The target is acyl-ACP--UDP-N-acetylglucosamine O-acyltransferase from Xylella fastidiosa.

Target sequence: MIGGKTKIGRNSVIGTKVTITCNADIGNNVCIGKESKINNKVRIEDHVVIGESVSIGYNTHLGQSVNIGYNVHLGQSVSIGHKVHLGESVSVDDNVHIGESVSIGDYVHLGESVSIAKLACIARHASISHRACIGESVRVVEFARIAPGAIVSQ

Starting minibinder: DKAAKELAKLLKKFERLAEELGKNPSKKLYDELSKSYMDTMKFMDKNGFEPESMSPEEVKAAERNQPSGLAGEAQAALLALGRMKQALADRQQ

The two are predicted to dock like this:
């Protein structure tokens, strides 16, 4: 089901049972896996790959060449830069910003209003609590829990 | 308080799953453990439980000791459990 005023670019493939609501802007060469849900005013740039059963909230933006795994949740007003990788079962809360070329492992949780600078690597099972800021090129190890509001730098 | 009691229940479930995964490695137990951990982290974030912060030095050291295989994941989970138990103990003080 595709809502009104939604634009879908050339060579994009939309899986079965995908719901795209109103005013979405989907670029060229985008793949969206089955049973995924794209809410209002979502913008998806060229060459994005979205897995199955992904939920993308209102007003969220996915940069060019982003790769999103199976069973990912993106909240409202999330901004994801170019060439970001999100693993399987990642949960991203509202107002999160993820910079260019960030890698997020499986089962990672990003709390509300988290900011992750470019080139950071977040290992699987890491949990970044609300309002934390992860600096450029920082590596967060598996099972790490970053405190609310923490500023982590190299 | 009610949040501390609920966290204690979540931690008991997580501990059981990590121990079971260590004894009988399987993808099913790994997925259950992973989901249990994520649910616990979301609960802790929502309810203001503050874990020990990891310094950049601690992060780099942990990178060098990455777990190998499902049994290694179970051991890493049990280490993470220690930090979560400390957060619960601090709240109840």
């Amino acid at each position: 089901m595709i809502g009104g005023k939604t634009k879908i670019g050339r060579n994009s493939v939309i899986g079965t049972k995908v719901t795209i609501t109103c005013n979405a802007d989907i670029g060229n060469n985008v793949c969206i896996g089955k049973e995924s849900k794209i809410n209002n005013k979502v913008r998806i740039e060229d060459h994005v790959v979205i897995g199955e059963s992904v939920s993308i909230g209102y007003n969220t933006h996915l940069g060019q060449s982003v790769n999103i795994g199976y069973n990912v949740h993106l909240g409202q007003s999330v901004s994801i830069g170019h060439k970001v990788h999100l693993g399987e079962s990642v949960s991203v809360d509202d107002n999160v910003h993820i910079g260019e070329s960030v890698s997020i492992g499986d089962y990672v949780h990003l709390g509300e209003s988290v900011s992750i600078a470019k080139l950071a690597c977040i290992a699987r099972h890491a949990s970044i609590s609300h309002r934390a800021c992860i600096g450029e090129s920082v590596r967060v190890v598996e099972f790490a829990r970053i405190a609310p509001g923490a500023i982590v730098s190299q | 308080d009610k949040a501390a009691k609920e966290l204690a229940k979540l931690l008991k479930k997580f501990e059981r799953l990590a121990e079971e995964l260590g004894k009988n490695p399987s993808k099913k137990l790994y997925d259950e453990l992973s989901k249990s951990y994520m649910d616990t982290m979301k609960f802790m974030d929502k309810n203001g439980f503050e874990p020990e912060s990891m310094s950049p030095e601690e992060v780099k050291a942990a990178e060098r000791n990455q777990p190998s295989g499902l049994a290694g994941e179970a051991q890493a989970a049990l280490l993470a459990l220690g930090r979560m138990k400390q957060a619960l103990a601090d709240r109840q003080q």

All structures and outcomes here come from computed predictions of the interface, not from measurements.

What happens on changing binder glutamate 50 to arginine, at a loop position that only grazes target Arg145 and Pro148? The mutant ranks worse, so the starting design remains the current lead. No reliable placement emerges, though repulsion from Arg145 is a plausible cause.

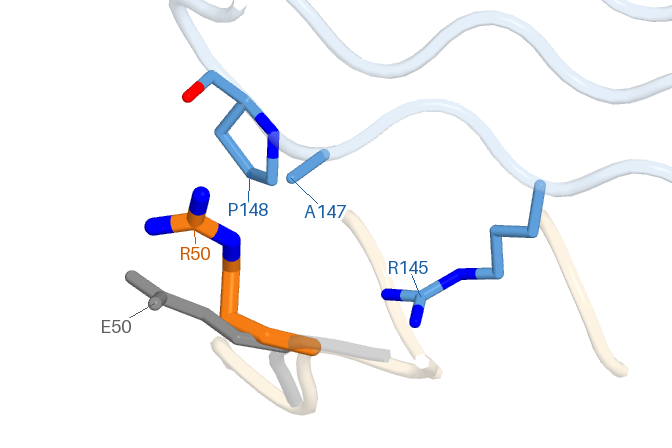
Glutamate 50 (gray) to arginine (orange), overlaid on the earlier pose, with target Arg145, Ala147 and Pro148 in blue. Here and below, any dashes link polar atoms that lie close in one sampled model; a bond that most other predictions lack is treated as absent in the text.

In helix 4, binder Glu73 forms a salt bridge with target Arg124 but lies near the like-charged target Glu142. How does glutamate 73 to asparagine fare? The calculation disfavors it and leaves its contacts uncertain. Asparagine may give up the bridge without offering anything in return.

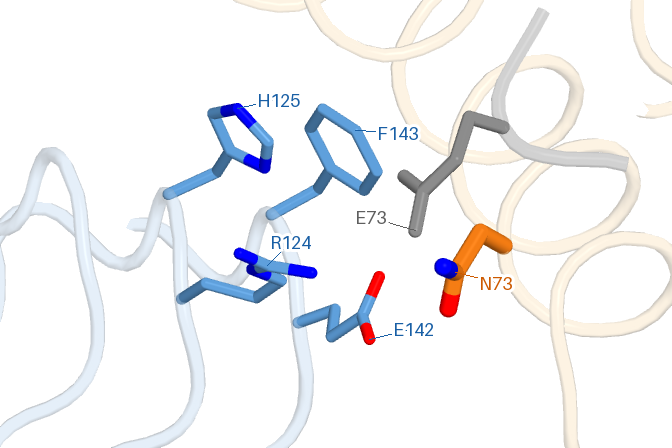
Glutamate 73 to asparagine, with target Arg124, Glu142 and Phe143.

What does methionine 54 to threonine do, where a binder loop rests against target Val141 and Ala144? It ranks about the same and is not kept. Thr54 touches Ala144 and hydrogen-bonds to the backbone of target Arg145, while binder Val59, Lys60 and Pro67 gain contacts. These gains may offset lost packing against Val141.

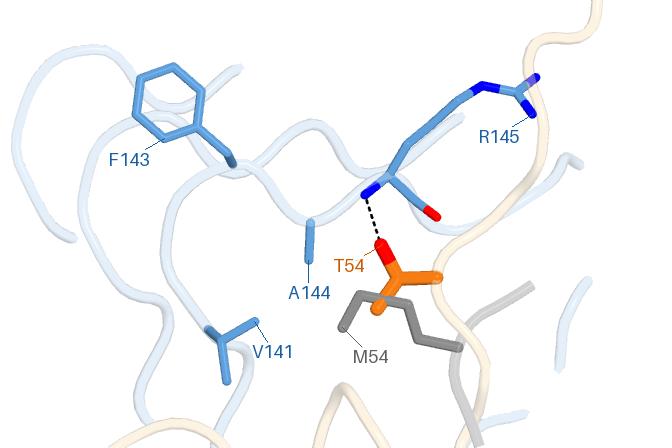
Methionine 54 to threonine, with target Val141, Ala144 and Arg145.

Binder Tyr37, in helix 2, lies against target His125 and Phe143 and hydrogen-bonds to the latter's backbone. What follows from tyrosine 37 to glutamate? The substitution is predicted to impair binding. No dependable pose results, but a charged side chain probably substitutes poorly for a ring among aromatic neighbors.

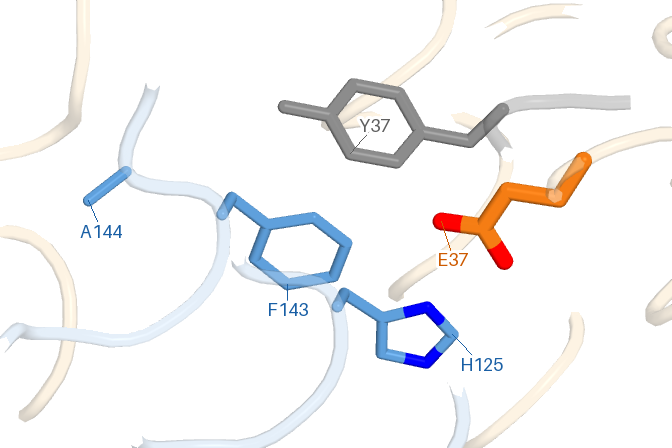
Tyrosine 37 to glutamate, with target His125 and Phe143.

And tyrosine 37 to phenylalanine, which keeps the ring without the hydroxyl? This mutant also ranks worse, with its placement unresolved. The hydrogen bond may matter in the starting design's arrangement.

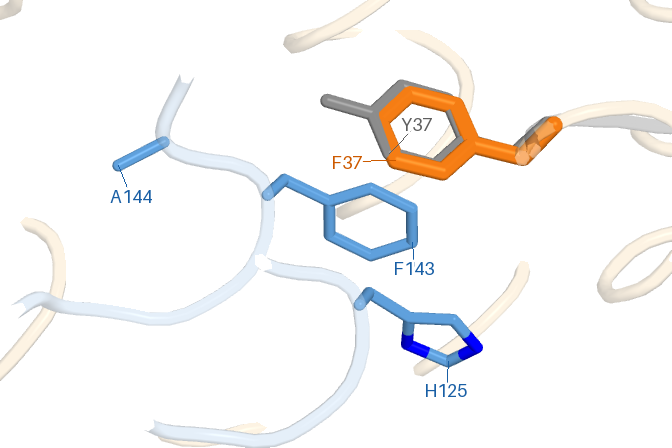
Tyrosine 37 to phenylalanine, with target His125 and Phe143.

Binder Met54 touches target Val141 and Ala144, and Ala77 in helix 4 touches target Phe143. What about methionine 54 to arginine with alanine 77 to isoleucine? The pair is predicted to destabilize the complex. Added charge or crowding could be responsible, but there is no trustworthy pose, and neither substitution is tested alone.

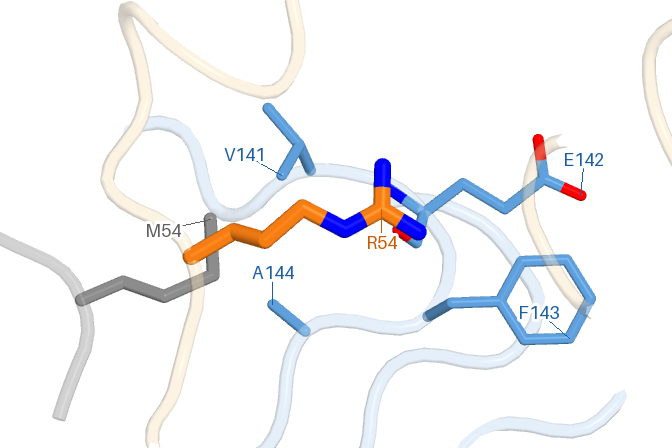
Methionine 54 to arginine, overlaid on the earlier pose, with target Val141 and Ala144.

How does lysine 35 to tryptophan fare, where helix 2 just brushes target Tyr107? It is disfavored by the calculation. The mutant's contacts are uncertain, and lysine's faint contact does not explain the result.

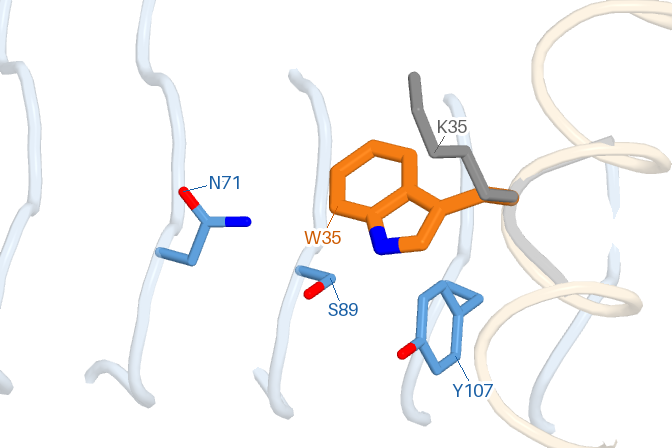
Lysine 35 to tryptophan, with target Asn71, Ser89 and Tyr107.

Binder Ser34, in helix 2, touches target Tyr107 and hydrogen-bonds to target His125. What comes of serine 34 to leucine? The mutant ranks worse and cannot be placed reliably. Leucine's side chain cannot form that hydrogen bond, a likely cost.

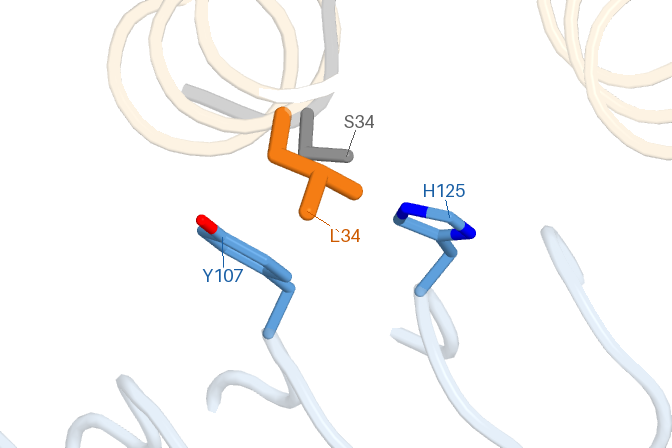
Serine 34 to leucine, overlaid on the earlier pose, with target Tyr107 and His125.

One turn along, binder Met38 also leans on target Tyr107. What does methionine 38 to valine do? It is predicted to impair binding. Its contacts are unresolved, but short, branched valine may fail to reach the ring, and it generally suits helices less well.

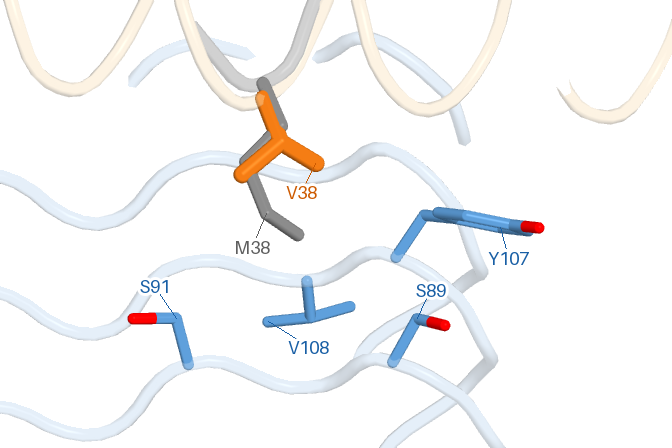
Methionine 38 to valine, with target Ser89, Ser91 and Tyr107.

Suppose tyrosine 37 to phenylalanine comes with alanine 76 to leucine in helix 4, both at binder positions touching target Phe143? The ranking is essentially unchanged, and the current lead stays. Phe37 keeps its packing without the hydrogen bond, and Leu76 meets Phe143. Binder Pro51 and Ser53 gain hydrogen bonds to target Arg145, while binder Met44 and Met54 lose contacts. Since Phe37 alone ranks worse, leucine appears to compensate, perhaps through fuller nonpolar packing.

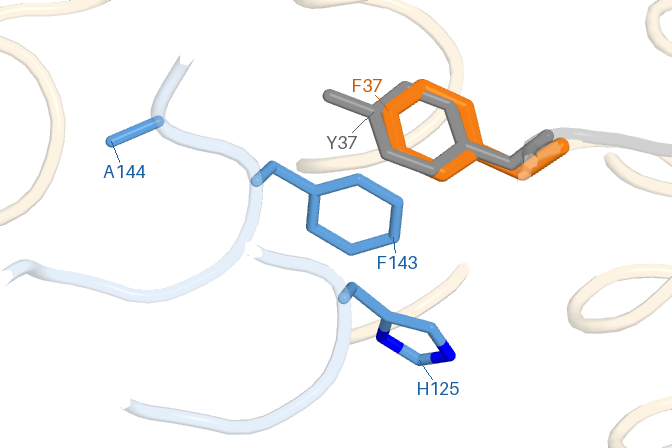
Tyrosine 37 to phenylalanine in the double mutant, with target His125 and Phe143.

What is the effect of aspartate 31 to isoleucine, where helix 2 hydrogen-bonds to target Tyr107? The calculation disfavors it and offers no dependable pose. Losing a polar partner for the tyrosine may be the reason.

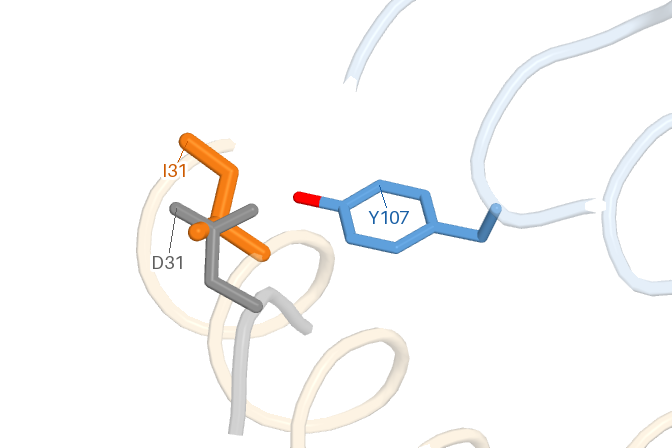
Aspartate 31 to isoleucine, with target Tyr107.

Binder Lys42, in helix 2, hydrogen-bonds to target Ser91 and touches target His109, while binder Ala76 meets target Phe143. How does lysine 42 to histidine with alanine 76 to phenylalanine fare? Together they are predicted to destabilize the complex, whose geometry becomes uncertain. Histidine may be too short or phenylalanine too bulky, but their effects cannot be separated.

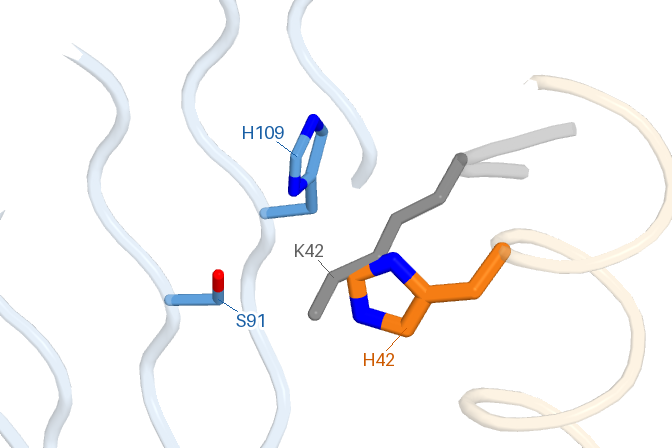
Lysine 42 to histidine, with target Ser91 and His109.

What about glutamate 73 to tyrosine, at the binder position that pairs with target Arg124 near target Glu142? This mutant ranks far better and becomes the current lead. The pose shifts, and Tyr73 lies against target Glu142 and Phe143. Binder Tyr30 moves from target His125 to Arg124, binder Met38 gains contact with His125, and binder Tyr37 loses its hydrogen bond. Asparagine also removed the charge yet ranked worse, so the gain probably depends on the ring's packing and the new pose.

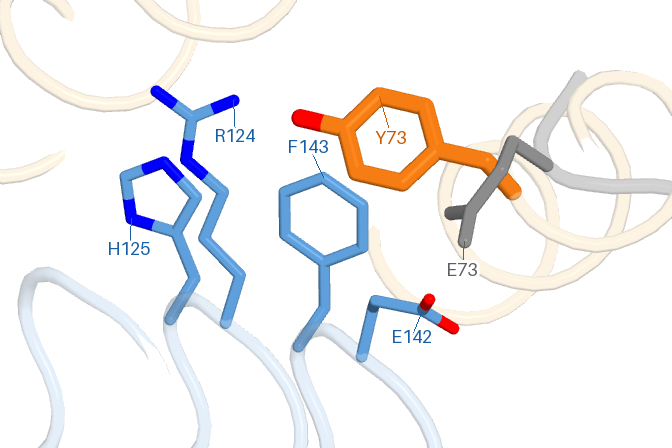
Glutamate 73 to tyrosine, with the old binder overlaid on the new pose beside target Arg124, Glu142 and Phe143.

Binder Ser34 still hydrogen-bonds to target His125. What happens with serine 34 to alanine? It is predicted to impair binding severely, and no reliable placement remains. With both small alanine and larger leucine disfavored, the missing polar group is a likelier cause than size.

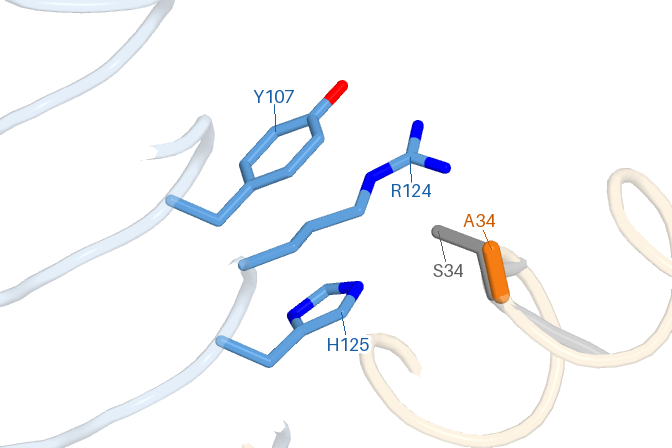
Serine 34 to alanine, overlaid on the earlier pose, with target Tyr107, Arg124 and His125.

How does serine 53 to glutamate fare, where the binder loop now touches target Ala147? The calculation favors it, and it joins Tyr73 in the current lead. Glu53 rests against target Arg145 and Ala147, and binder Gln66 gains a hydrogen bond to target Arg139. Longer reach and a charge opposite to arginine's may help, although no salt bridge is modelled.

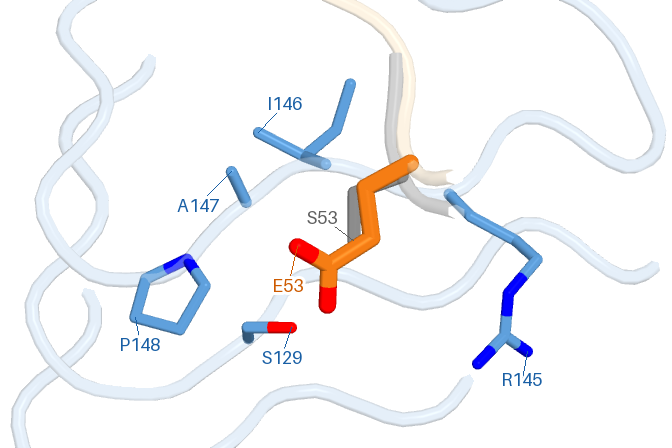
Serine 53 to glutamate, with target Arg145, Ile146 and Ala147.

Binder Ser34 hydrogen-bonds to target His125, and Glu63 in helix 3 touches target Arg139 and Val141. What follows from serine 34 to aspartate with glutamate 63 to alanine? The pair is predicted to improve binding, and both are kept. Asp34 touches and hydrogen-bonds to His125 and adds a salt bridge with target Arg124, against which binder Tyr30 stops packing. Ala63 retains only the Arg139 contact. The bridge is a plausible contributor, but neither substitution is tested alone.

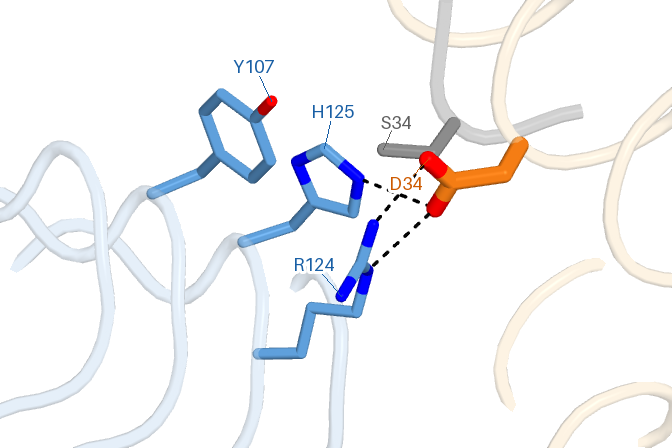
Serine 34 to aspartate, with target Tyr107, Arg124 and His125.

The best design overall carries Asp34, Glu53, Ala63 and Tyr73, has a confidently predicted interface, and ranks far better than the start: DKAAKELAKLLKKFERLAEELGKNPSKKLYDELDKSYMDTMKFMDKNGFEPEEMSPEEVKAAARNQPSGLAGYAQAALLALGRMKQALADRQQ

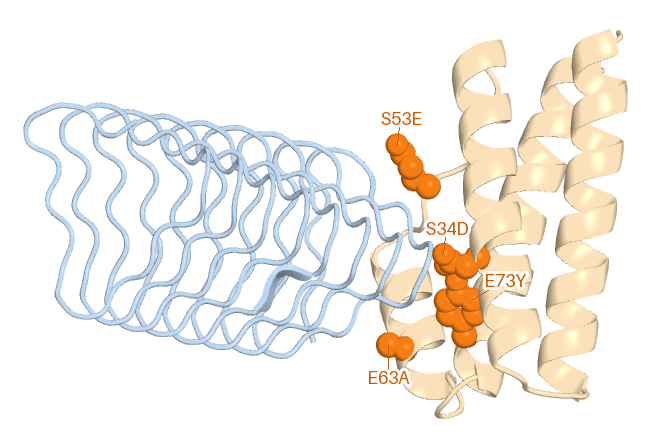
The final complex, with the target pale blue, the binder pale orange and the substituted side chains as orange spheres.

The predictions favor a binder that surrounds Phe143 in the target's loops with aromatic and nonpolar side chains: tyrosines at binder positions 37 and 73, supported by alanines at 76, 77 and 80. They favor a hydrogen-bonding residue at binder position 34 for target His125, with aspartate also reaching target Arg124, and glutamate at 53 beside target Arg145. Binder Met38 covers target Tyr107 and His125, while binder Met54 and Val59 add nonpolar contacts around target Ala144 and Val140.

The calculations argue against alanine or leucine at binder position 34, glutamate at 37 and asparagine at 73. In the starting design, they also disfavor isoleucine at 31, tryptophan at 35, valine at 38, arginine at 50, and removal of the Tyr37 hydroxyl without a compensating substitution.